Target, cofilin: MSSGVGVNVECLQAFEELKLRKKYKYIIFKMSDNLKEVVVEKTAETSTYPEFLENLPADEPRYAVYDFDYEKPGDGQRNKITFYSWTPDTSKIRQKMVYASSKDAIRRQLVGIAVEMQGTDLSEVDYDSVLEKASRFSTA

Starting antibody Fv: VH: QVQLVQSGAEVKKPGASVKVSCKASGYTFTEFAIHWVRQAPGQGLEWMGYILFNTGETKYNEKFKGKATMTSDTSASTAYMELSSLRSDDTAVYYCARQTESGDYLAYWGQGTTVTVSS VL: DIVMTQSPSTLSASVGDRVTITCKASQSVGNYLAWYQQKPGKAPKLLISDASTLQSGVPSRFSGSGSGTEFTLTISSLQPDDFATYFCQQVDRTPLTFGQGTKLEIK

The Fv sits on a cofilin helix carrying I93, R94, K96 and M97, with the loop residues K92 and M1 nearby. The site therefore mixes positive charges with exposed hydrophobic side chains. The heavy-chain CDRs cover most of it, while light-chain Y32 and D92 engage cofilin K92.

All structures and binding effects here are computed predictions, not measurements. Numbering is sequential along each chain, and each trial is built on and compared with the best design so far, called the reference.

Trial 1 is heavy-chain Y50E+E101D, which on this prediction would make binding far weaker. In the reference, heavy-chain Y50 in CDR-H2 rests against cofilin I93 and hydrogen-bonds to K96, while the backbone of heavy-chain E101 in CDR-H3 bonds to cofilin R94. The variant cannot be placed reliably. Putting a charge where a ring covered a hydrophobic residue is a plausible cost, but neither swap is tested alone.

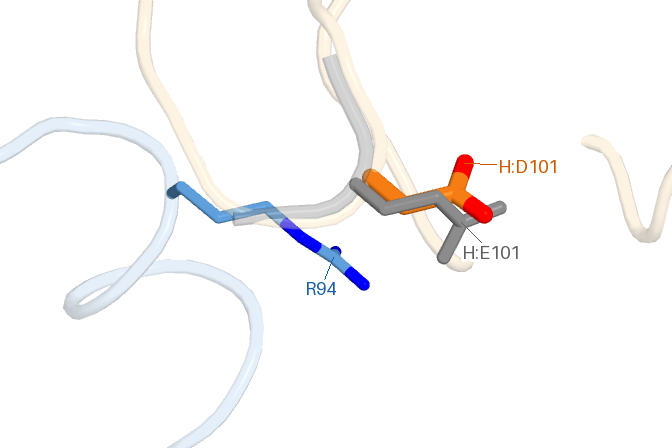
Heavy-chain E101D is overlaid on the reference pose near cofilin R94, with the old side chain gray, the new one orange and the target blue. These views use one predicted model apiece and draw its polar contacts as dashes; the text goes by what most predictions agree on, which may be fewer bonds.

Trial 2, heavy-chain T30W+E57Y, seemingly has much lower predicted affinity than the reference. Heavy-chain T30 in CDR-H1 only grazes cofilin M97, whereas heavy-chain E57 in CDR-H2 forms a salt bridge with cofilin K96. No dependable binding geometry emerges for the variant. The lost charge pairing, the bulk of tryptophan or both could be responsible.

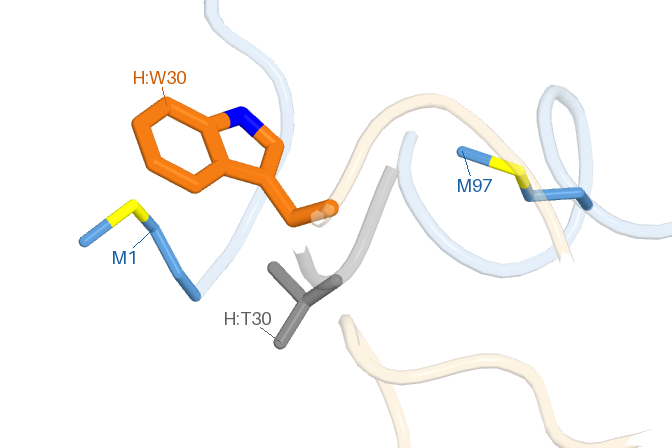
Heavy-chain T30W is shown with cofilin M1 and M97.

If heavy-chain D104Q is introduced, as in trial 3, binding is expected to weaken sharply. This CDR-H3 aspartate lies against cofilin K92 and I93 and hydrogen-bonds to the backbone of I93 and R94. A short carboxylate suits the exposed amides at the start of a helix, and the longer, neutral glutamine probably cannot replace it, although the variant's pose is too uncertain to confirm that.

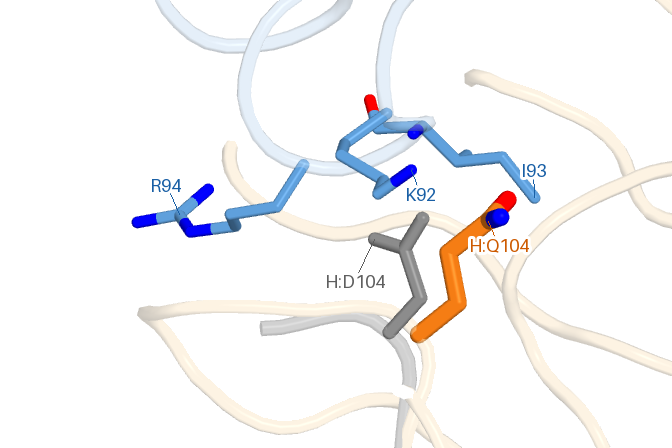
Heavy-chain D104Q is overlaid on the reference pose beside cofilin K92, I93 and R94.

For trial 4, heavy-chain N54L+S102L, the modelled strength of binding grows greatly. In CDR-H2, the asparagine contacts cofilin M1 and M97 and bonds to the M97 backbone. Leucine gives up that bond and M1, and lies against cofilin M97, A100 and S101. In CDR-H3, the serine merely brushes cofilin R94, while its replacement reaches the loop residues N34 and L35. Broader nonpolar packing likely explains the gain, though each swap's share is unknown. Both are carried forward.

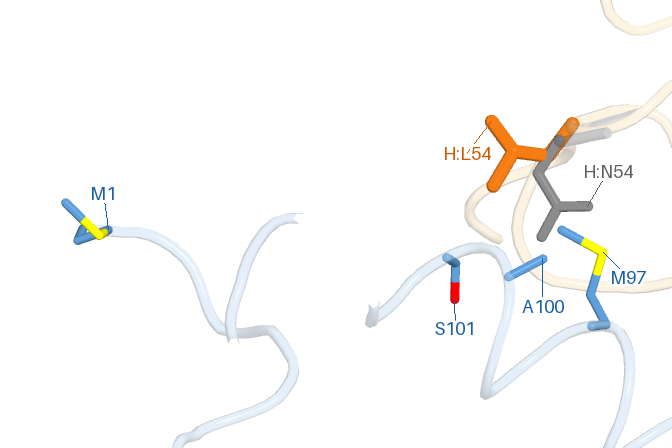
Heavy-chain N54L is shown with cofilin M1, M97, A100 and S101.

In trial 5, the heavy-chain E101I form is predicted to perform worse against cofilin than the reference. The backbone hydrogen bond to cofilin R94 survives, so the contacts do not explain the loss. A reasonable inference is that a negative charge is useful near this arginine.

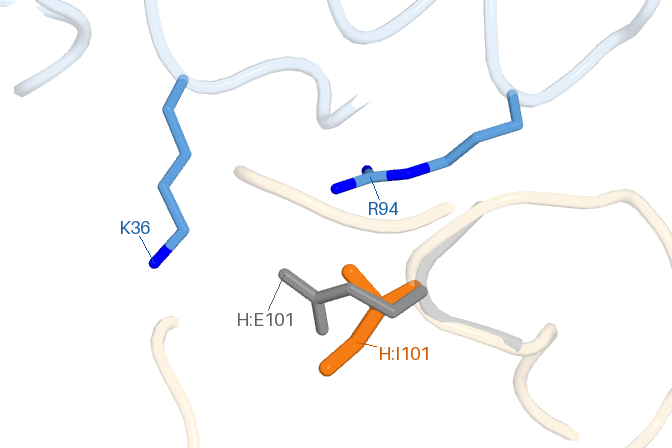
Heavy-chain E101I appears with cofilin K36 and R94.

Trial 6, heavy-chain F53I, would strengthen binding according to the prediction. The CDR-H2 phenylalanine has no consistent contact with the target, and isoleucine only skims cofilin M97. Its neighbor, heavy-chain L52, gains packing against cofilin K96, suggesting that the smaller residue helps the loop settle. The swap joins the reference.

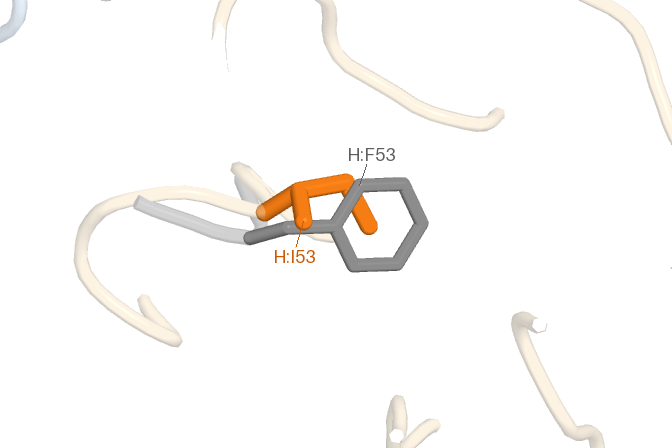
Heavy-chain F53I is shown with no cofilin residue close enough to draw.

Trial 7, heavy-chain T30F, appears to have about the same computed affinity as the reference. Threonine and phenylalanine alike make only glancing contact with cofilin M97, so the ring seems to find little to cover. Threonine stays.

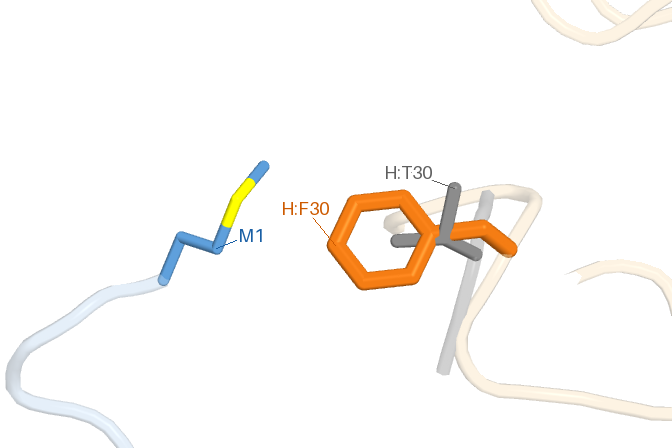
Heavy-chain T30F is drawn with cofilin M1.

If heavy-chain L52I goes in, as in trial 8, predicted binding weakens. Leucine sits against cofilin K96 and M97, and isoleucine keeps these while adding I93. The contacts alone do not account for the result, but branching closer to the backbone may fit this part of CDR-H2 less comfortably.

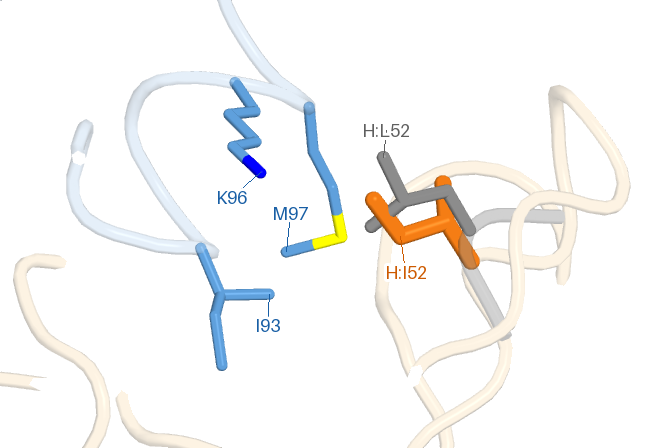
Heavy-chain L52I is shown with cofilin I93, K96 and M97.

For trial 9, heavy-chain F32Y, modelled binding strength holds roughly steady. Either CDR-H1 ring lies against cofilin R94, and tyrosine adds a hydrogen bond to it. That bond may do little more than replace bonds to water. The reference keeps phenylalanine.

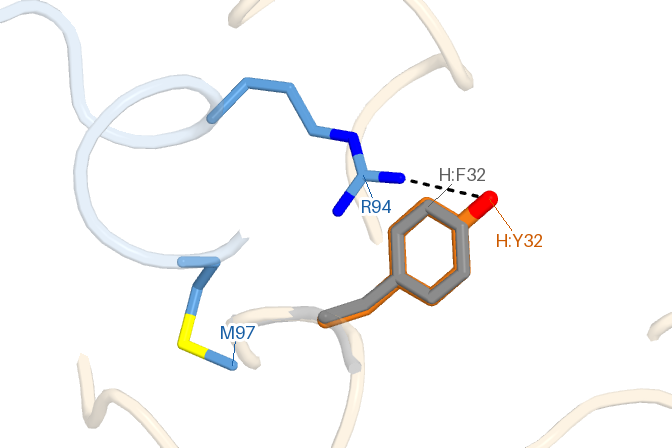
Heavy-chain F32Y appears with cofilin R94 and M97.

In trial 10, the heavy-chain I53V+L102D form is expected to perform worse than the reference. Valine skims cofilin M97 just as isoleucine does. Aspartate loses the leucine's packing on cofilin N34 and L35 and hardly reaches R94, with no salt bridge. Lost packing is the visible suspect, but position 53 has already mattered with little direct contact, so valine may contribute too.

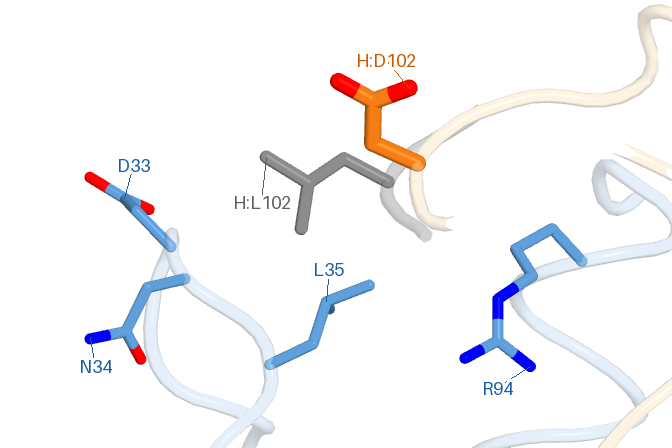
Heavy-chain L102D is shown with cofilin D33, N34, L35 and R94.

Trial 11, heavy-chain G103S, would on this prediction make little difference to binding. Both residues sit at the fringe of cofilin R94, so CDR-H3 apparently accepts a small side chain here without benefit. Glycine is retained.

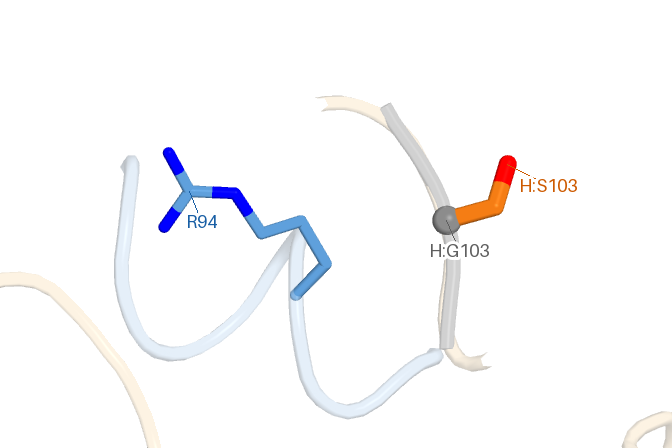
Heavy-chain G103S is drawn with cofilin R94.

Trial 12, heavy-chain Q99S, shows higher computed affinity than the reference. The CDR-H3 glutamine presses against cofilin R94, which serine scarcely touches. Meanwhile, heavy-chain H35 in CDR-H1 gains contact with cofilin I93. Trimming the side chain may let the surrounding surface fit more closely. This variant becomes the reference.

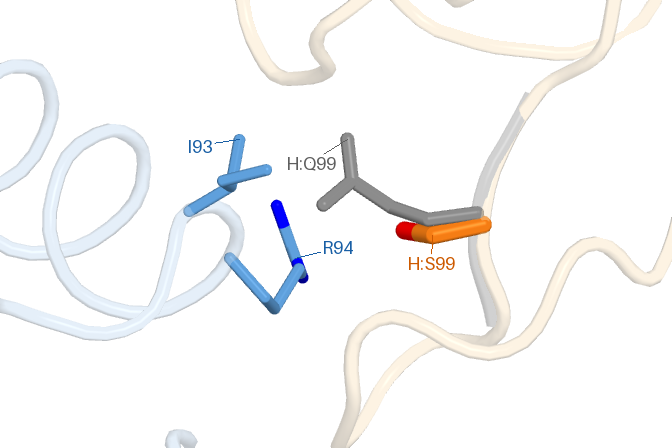
Heavy-chain Q99S is shown with cofilin I93 and R94.

If heavy-chain E31N+G103S is introduced, as in trial 13, binding is predicted to stay about the same. In the reference, heavy-chain E31 in CDR-H1 packs against cofilin S3 and hydrogen-bonds to its side chain and backbone, while its own backbone bonds to cofilin R94. Asparagine keeps all but the bond to the S3 side chain, and the new serine again only grazes cofilin R94. The charge at heavy-chain position 31 thus looks dispensable. Neither swap is kept.

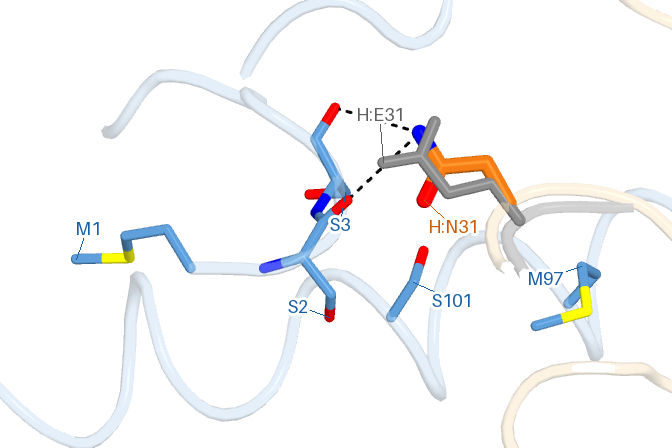
Heavy-chain E31N appears with cofilin M1, S2, S3, M97 and S101.

For trial 14, heavy-chain H35F, predicted binding persists at about the reference level. Phenylalanine meets cofilin I93 as histidine does, while heavy-chain E31 loses its packing against cofilin S3. Either ring seems adequate, and histidine stays.

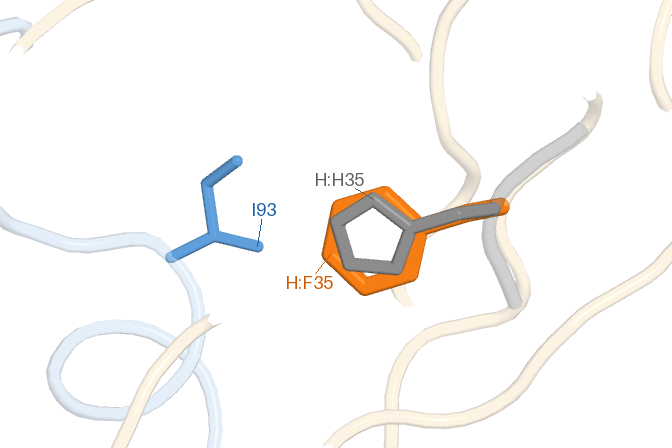
Heavy-chain H35F is shown with cofilin I93.

The best design overall comes from trial 12. It carries heavy-chain F53I+N54L+Q99S+S102L and is predicted to bind far better than the start.

Its sequence: VH: QVQLVQSGAEVKKPGASVKVSCKASGYTFTEFAIHWVRQAPGQGLEWMGYILILTGETKYNEKFKGKATMTSDTSASTAYMELSSLRSDDTAVYYCARSTELGDYLAYWGQGTTVTVSS VL: DIVMTQSPSTLSASVGDRVTITCKASQSVGNYLAWYQQKPGKAPKLLISDASTLQSGVPSRFSGSGSGTEFTLTISSLQPDDFATYFCQQVDRTPLTFGQGTKLEIK

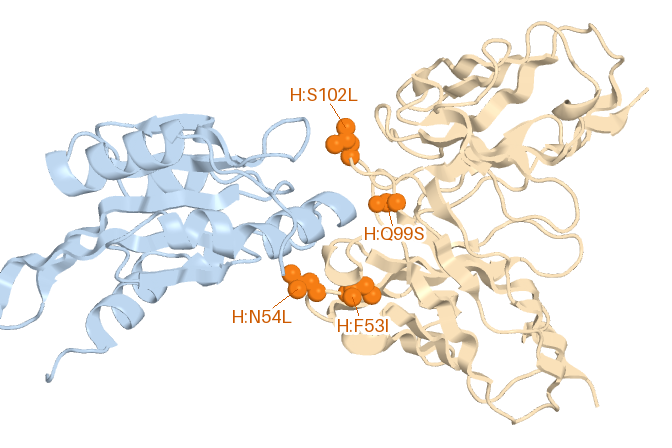
The whole final complex shows cofilin in pale blue and the Fv in pale orange, with side chains that differ from the start as orange spheres.

For this site, the predictions favor acidic residues facing cofilin's basic patch. Heavy-chain E57 pairs with cofilin K96, heavy-chain E101 with cofilin R94 in the final model, and light-chain D92, which is never varied, with cofilin K92. Heavy-chain D104, which binds the backbone at the start of the helix, has the strongest single-swap evidence for being kept.

Around those charges, they favor rings at heavy-chain 35 and 50 against cofilin I93, and at heavy-chain 32 against cofilin R94. Leucines suit heavy-chain 52, 54 and 102, covering the helix and the N34 and L35 loop, although the last two are only introduced together. Smaller side chains, isoleucine at heavy-chain 53 and serine at 99, appear to help other residues pack.

Heavy-chain 30, 31 and 103 tolerate some change without predicted gain. The things to avoid are removing the CDR-H3 acids, disturbing the heavy-chain Y50 and E57 contacts (each implicated only in a paired swap), replacing the packing leucines, and assuming that an added contact means stronger predicted binding.